# Designing a minibinder against a DUF1844 domain-containing protein

The target is a DUF1844 domain-containing protein from a Deltaproteobacteria bacterium.

Target sequence: MGEERVEEKKGFKVVDKRFFARKEENAQKEETRSQESIPKITFSSFIYSLSTTCLMHLGEIPEPTTKQIQKNLPMAKQTIDLLEILAEKTKGNLTPEEDGLLKSLLTELRIRYIKAISQT

Starting binder: HKLTPAERQKIAEKAGLEVLIILTYMFVKNLFILRQAVQKVKDAGGGEIDEDALRKALRKAFKEIRRKNKKYLKEARKVIRKALKILEAGQ

All structures and changes in binding described here come from computation, not measurement.

## Step 1

Leu17→Met/Ile33→Ala, in the binder's first helix, is predicted to favor binding. Leu17 packs against target Tyr48, whereas the longer, more flexible methionine also reaches Ser45 and Ser49. Position 33 has no lasting target contact either way. The wider reach may help, but neither substitution is tested alone here. Both enter the incumbent, the best design so far.

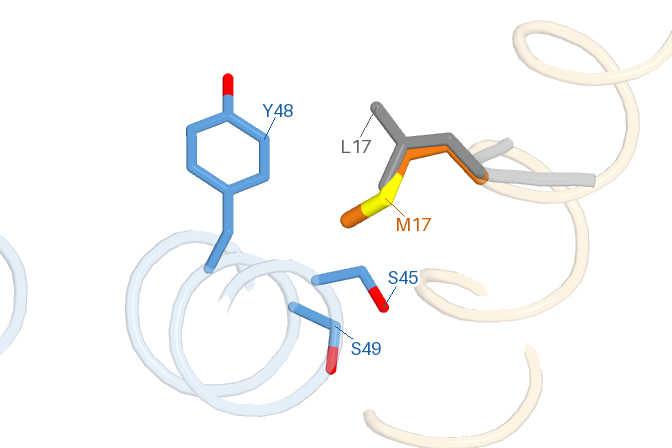
Binder Leu17→Met beside target Ser45, Tyr48 and Ser49, with the old side chain gray, the new one orange and target residues blue. Here and below, any dashes link polar atoms that lie close in one sampled model; some don't hold up in repeat predictions, and the text doesn't count them.

## Step 2

Following Arg8→Gln, the target is expected to be bound about as well as by the incumbent, which stays. Arg8 only grazes target Glu36, so its charge probably contributes little. Glutamine makes no steady contact, while binder Glu13 settles against target Pro39.

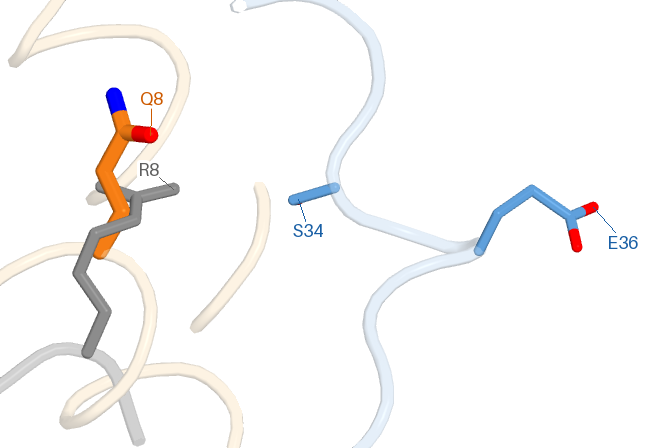
Binder Arg8→Gln with target Ser34 and Glu36.

## Step 3

The first-helix pair Ala12→His/Arg35→Gln leaves predicted binding about as it is, and is not kept. Histidine rests on target Pro39, which alanine merely brushes. Gln35 preserves arginine's hydrogen bond to target Gln78, but binder Val28 loses its backbone hydrogen bond to that residue. These changes may cancel, or each may be small.

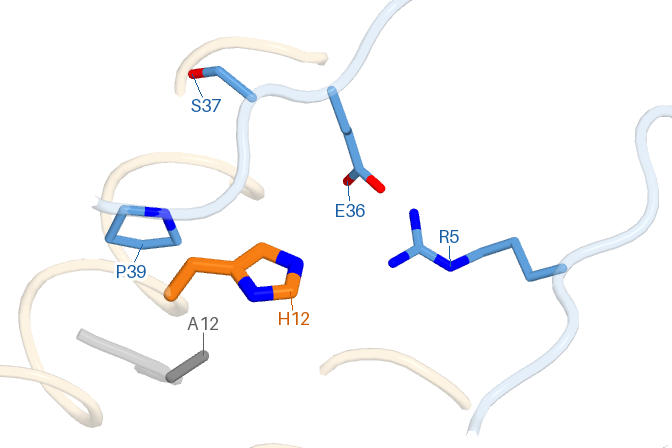
Binder Ala12→His with target Arg5, Glu36, Ser37 and Pro39.

## Step 4

Binding is modelled for Tyr72→Trp, in the second helix, which hurts it badly. Both rings lie against Thr65 in a target loop, and binder Glu75 even gains a contact there. The contacts do not explain the loss, though the bulkier indole may be hard to accommodate. Tyr72 stays.

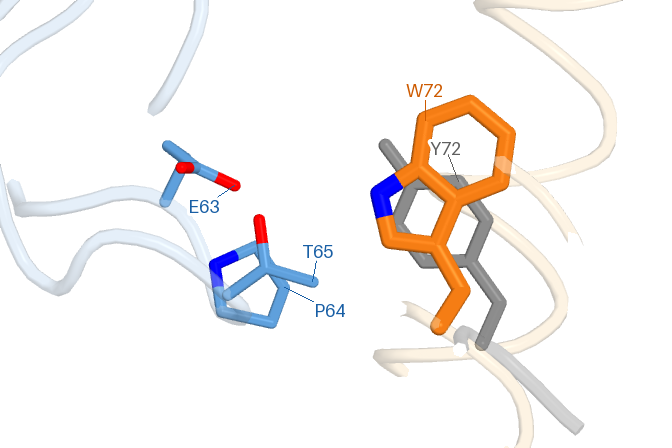
Binder Tyr72→Trp with target Glu63, Pro64 and Thr65.

## Step 5

With Ile21→His/Glu75→Gln introduced, predicted affinity falls sharply. Ile21 packs against target Ser49 and Thr52; histidine trades Thr52 for Tyr48 and hydrogen-bonds to Ser49. Neutral Gln75 gives up the salt bridge to target Lys67 and only skims that loop. Either a polar ring in place of aliphatic packing or the lost charge pair could be responsible. Both substitutions are dropped.

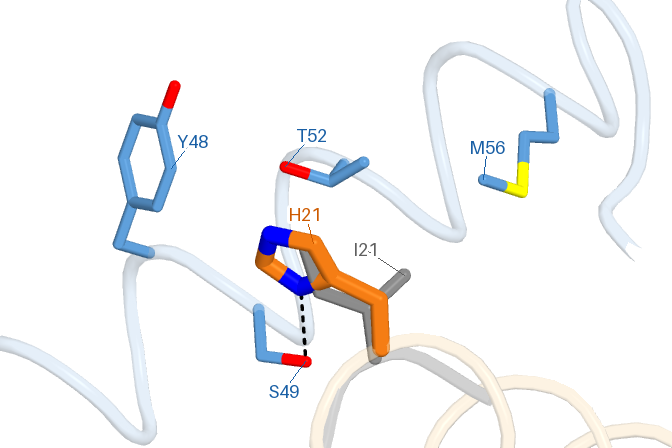
Binder Ile21→His with target Tyr48, Ser49, Thr52 and Met56.

## Step 6

The model estimates that Val28→Thr boosts binding. Threonine has nearly valine's shape and retains both the packing on target Thr53 and the backbone hydrogen bond to Gln78. Its hydroxyl adds a hydrogen bond to target His57, the likely source of the gain. Binder Glu13 also meets target Pro39, though that brought no benefit in step 2. Thr28 joins the incumbent.

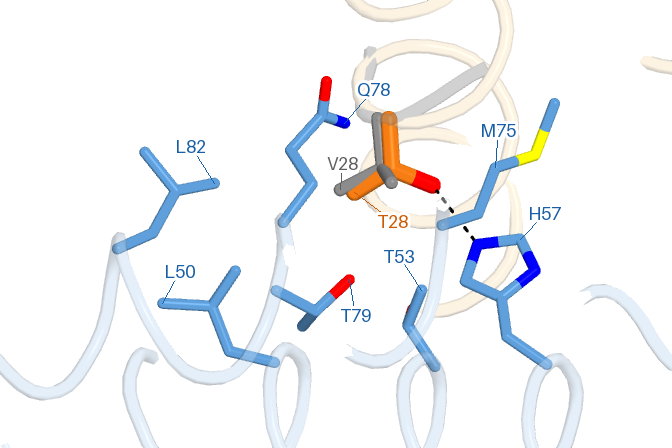
Binder Val28→Thr with target Leu50, Thr53, His57, Met75, Gln78, Thr79 and Leu82.

## Step 7

Tyr72→Ser, in the binder's second helix, has a roughly neutral influence on predicted binding. A hydrogen bond to target Thr65 replaces the ring's packing, and binder Lys29 loses contact with target His57. Taken with step 4, this suggests that the site tolerates a smaller side chain more readily than a larger one. The incumbent keeps tyrosine.

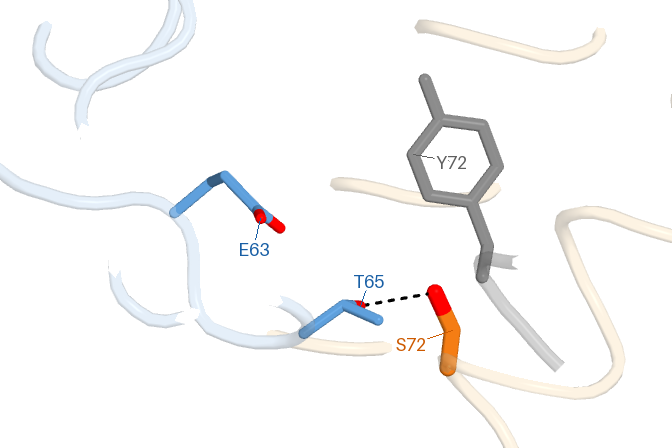
Binder Tyr72→Ser with target Glu63 and Thr65.

## Step 8

After Ile21→Val, the binder is predicted to hold the target about as well as the incumbent does. Valine is one carbon shorter but still β-branched and nonpolar, and it covers the same target residues, Ser49 and Thr52. The extra carbon appears dispensable, although Ile21 stays.

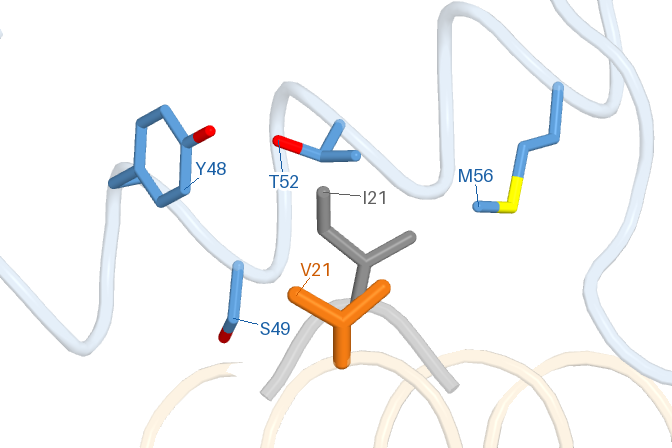
Binder Ile21→Val with target Tyr48, Ser49, Thr52 and Met56.

## Step 9

The first-helix pair Thr24→Pro/Phe32→Tyr greatly weakens computed binding. Thr24 hydrogen-bonds to target Ser49 and packs against Ser49 and Leu50, while proline makes only glancing contact with Ser49 and Thr53. Tyr32 keeps phenylalanine's contacts with target Pro74, Met75 and Gln78. The binder shifts, pulling Met17 off target Tyr48 and Ile21 off Ser49 and Thr52.

Proline, which lacks a hydroxyl and disrupts helical hydrogen bonding, is the likelier cause, but it is not tested alone. Neither substitution is kept.

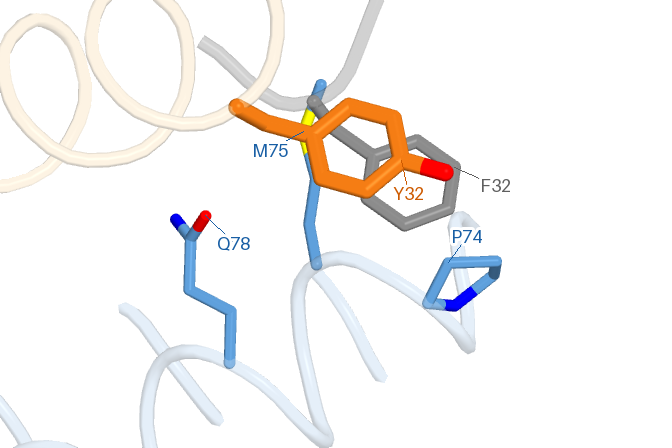
Binder Phe32→Tyr with target Pro74, Met75 and Gln78.

## Step 10

Binding is computed for Ala12→Lys, which helps it. Lysine, like alanine, only brushes target Pro39, although the binder sits differently on the target. Attraction to the nearby acidic target residue Glu36 is conceivable, but no salt bridge appears and the contacts leave the gain unexplained. Lys12 is carried forward.

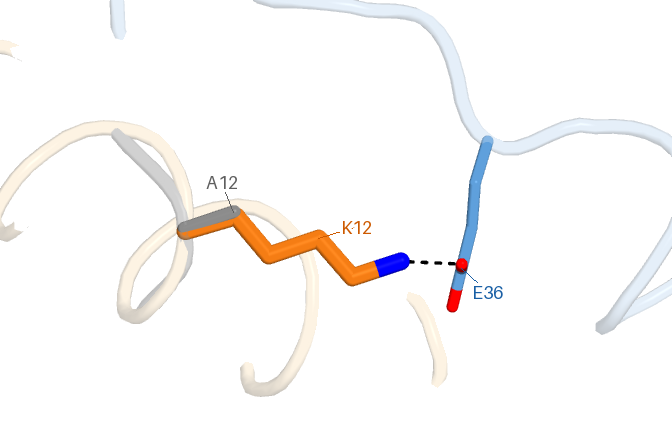
Binder Ala12→Lys near target Glu36, with the old binder laid onto the new pose.

## Step 11

With Met17→Leu introduced, predicted affinity holds about steady. In a shifted pose, leucine keeps target Tyr48 and exchanges Ser45 and Ser49 for target Gln28. Either hydrophobic side chain seems to serve, which cautions against crediting methionine alone for step 1. Met17 stays.

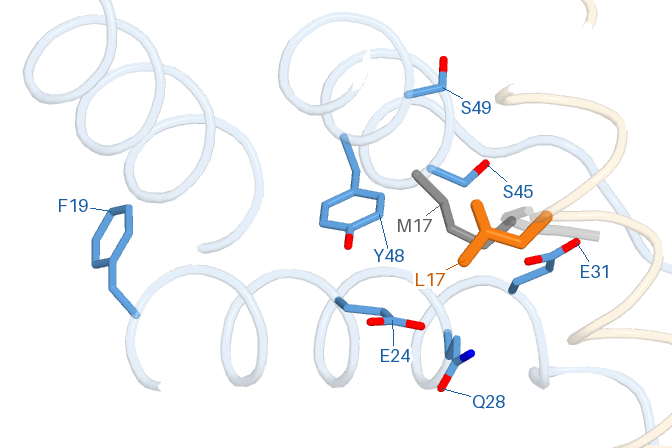
Binder Met17→Leu with target Phe19, Glu24, Gln28, Glu31, Ser45, Tyr48 and Ser49.

## Step 12

By the model's estimate, Glu75→Lys does not appreciably change binding. The salt bridge to target Lys67 gives way to two nearby positive charges, while the new lysine packs against target Thr65. The pose moves, and binder Glu13 leaves target Pro39. The bridge thus seems expendable, which points toward His21 as the problem in step 5 without proving it. Glu75 is retained.

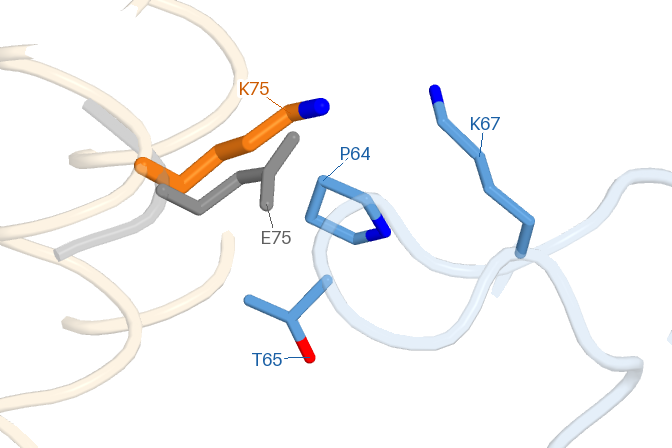
Binder Glu75→Lys with target Pro64, Thr65 and Lys67.

## Step 13

Thr28→Val, within the binding face, is predicted to disfavor binding. Valine still packs on target Thr53 but cannot hydrogen-bond to His57. The pose shifts, and binder Phe32 loses its backbone hydrogen bond to target Gln78. This mirrors step 6 and supports a role for the hydroxyl, so Thr28 stays.

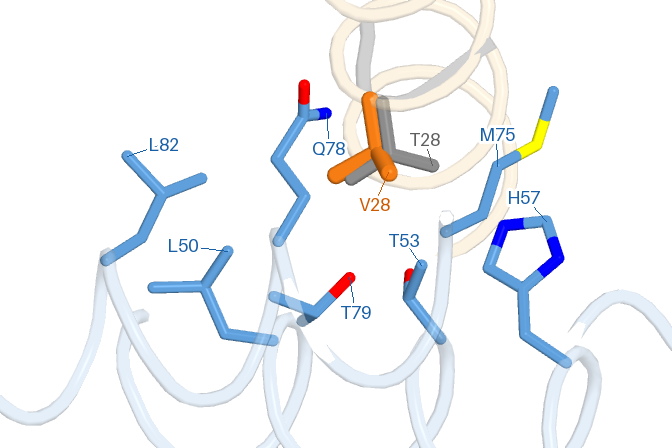
Binder Thr28→Val with target Leu50, Thr53, His57, Met75, Gln78, Thr79 and Leu82.

## Step 14

Following Lys14→Gln/Phe32→Val, the target is expected to be bound far more weakly than by the incumbent. Position 14 goes from no steady contact to grazing target Gln28. Phe32 spans target Pro74, Met75 and Gln78, but the small valine reaches only Met75.

As the binder moves, its residues 28, 31 and 32 all lose interactions with target Gln78, and Met17 leaves target Ser49. Removing the ring is the probable cause, though it is not isolated. The pair is discarded.

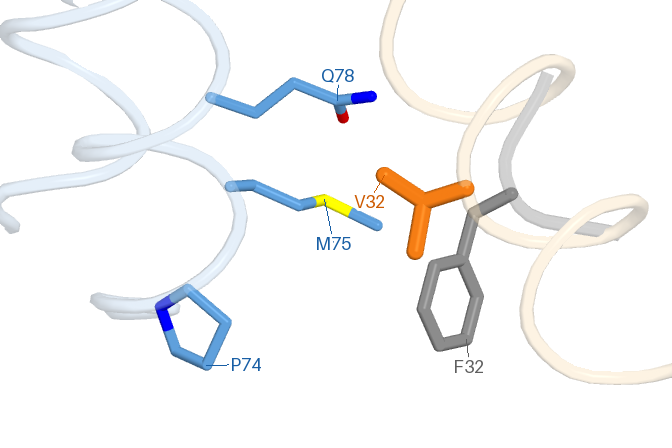
Binder Phe32→Val with target Pro74, Met75 and Gln78.

## Step 15

The first-helix substitution Glu13→Ile leaves modelled binding essentially as it is. Both side chains rest on target Pro39, despite a change in pose. Making this loop contact more hydrophobic apparently offers little, and the incumbent is unchanged.

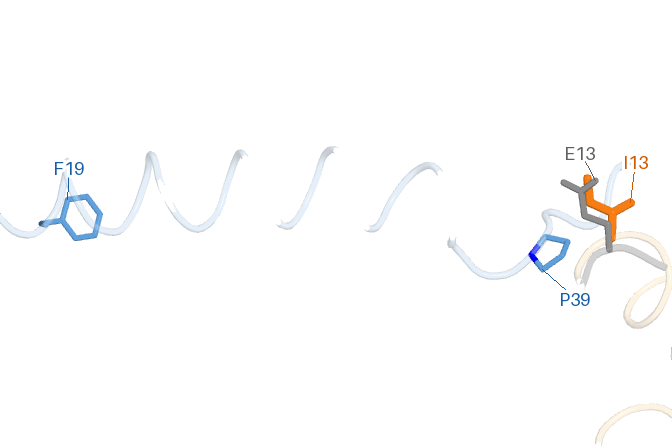
Binder Glu13→Ile with target Phe19 and Pro39.

## Step 16

Binding is predicted for Lys14→Glu, which neither clearly helps nor hurts. The pose shifts, but neither side chain holds a steady target contact. Tolerance of a full charge reversal strengthens the inference that Val32 drives the loss in step 14. Lys14 stays.

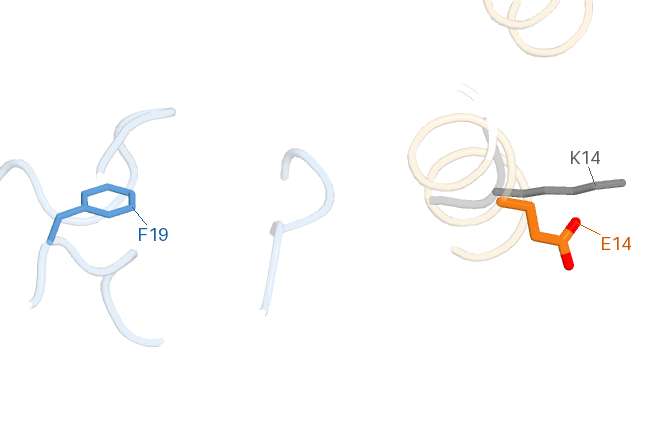
Binder Lys14→Glu with target Phe19.

## Step 17

With Leu31→His introduced, computed affinity falls. Leucine packs against target Gln78 and Leu82, while the more polar histidine keeps only Gln78. The binder shifts, and its Phe32 loses the backbone hydrogen bond to target Gln78. The leucine-to-leucine contact probably helps seat this part of the helix, and Leu31 is retained.

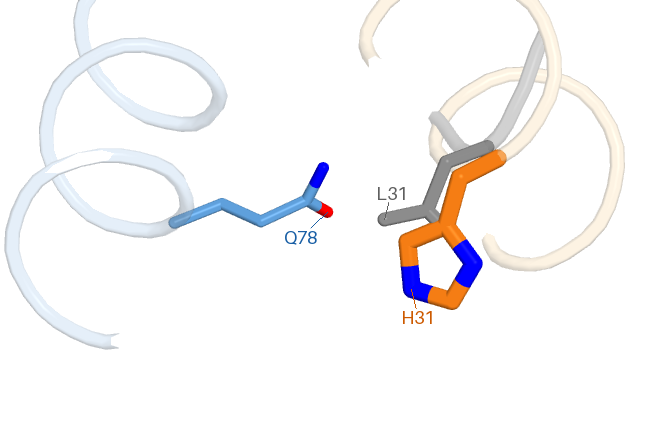
Binder Leu31→His near target Gln78, with the old binder laid onto the new pose.

## The resulting design

The best design is the incumbent from step 10, carrying Ala12→Lys/Leu17→Met/Val28→Thr/Ile33→Ala. It is predicted to bind far better than the starting binder, with a confidently modelled interface.

Final binder: HKLTPAERQKIKEKAGMEVLIILTYMFTKNLFALRQAVQKVKDAGGGEIDEDALRKALRKAFKEIRRKNKKYLKEARKVIRKALKILEAGQ

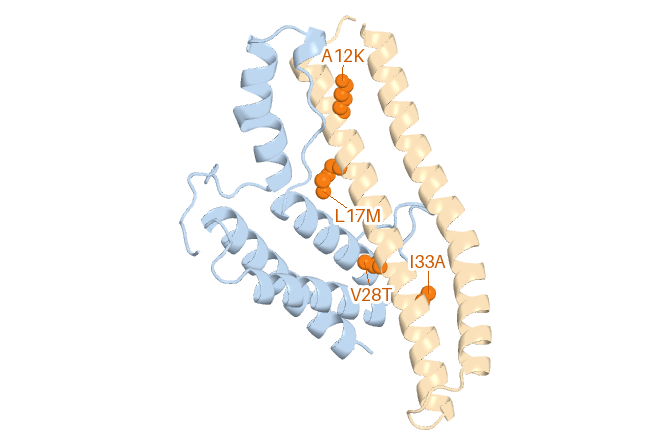
The whole final complex, with the target pale blue, the binder pale orange and side chains that differ from the start as orange spheres.

## What this target wants from a binder

The predictions favor an interface carried by the binder's first helix, mixing nonpolar packing with well-placed hydroxyls. The clearest preference is threonine at 28, hydrogen-bonding to target His57. Nearby, they favor leucine at 31 against target Leu82 and, on evidence from paired substitutions, a large ring at 32 across target Pro74, Met75 and Gln78.

Along target Ser45 to Thr52, methionine or leucine suits binder position 17, isoleucine or valine suits 21, and Thr24 is worth preserving for its hydrogen bond to Ser49. Binder Leu20, Ile22, Tyr25 and Lys29 also make contacts but remain untested; Tyr25 reaches especially widely, from target Thr53 to Pro64. Lysine is favored over alanine at 12 for unclear reasons, while positions 8, 13, 14 and 75 tolerate changes in charge.

The predictions argue against tryptophan at 72, histidine at 31 and a return to valine at 28. Histidine at 21, proline at 24 and valine at 32 are also best avoided, though each is tested only alongside another substitution.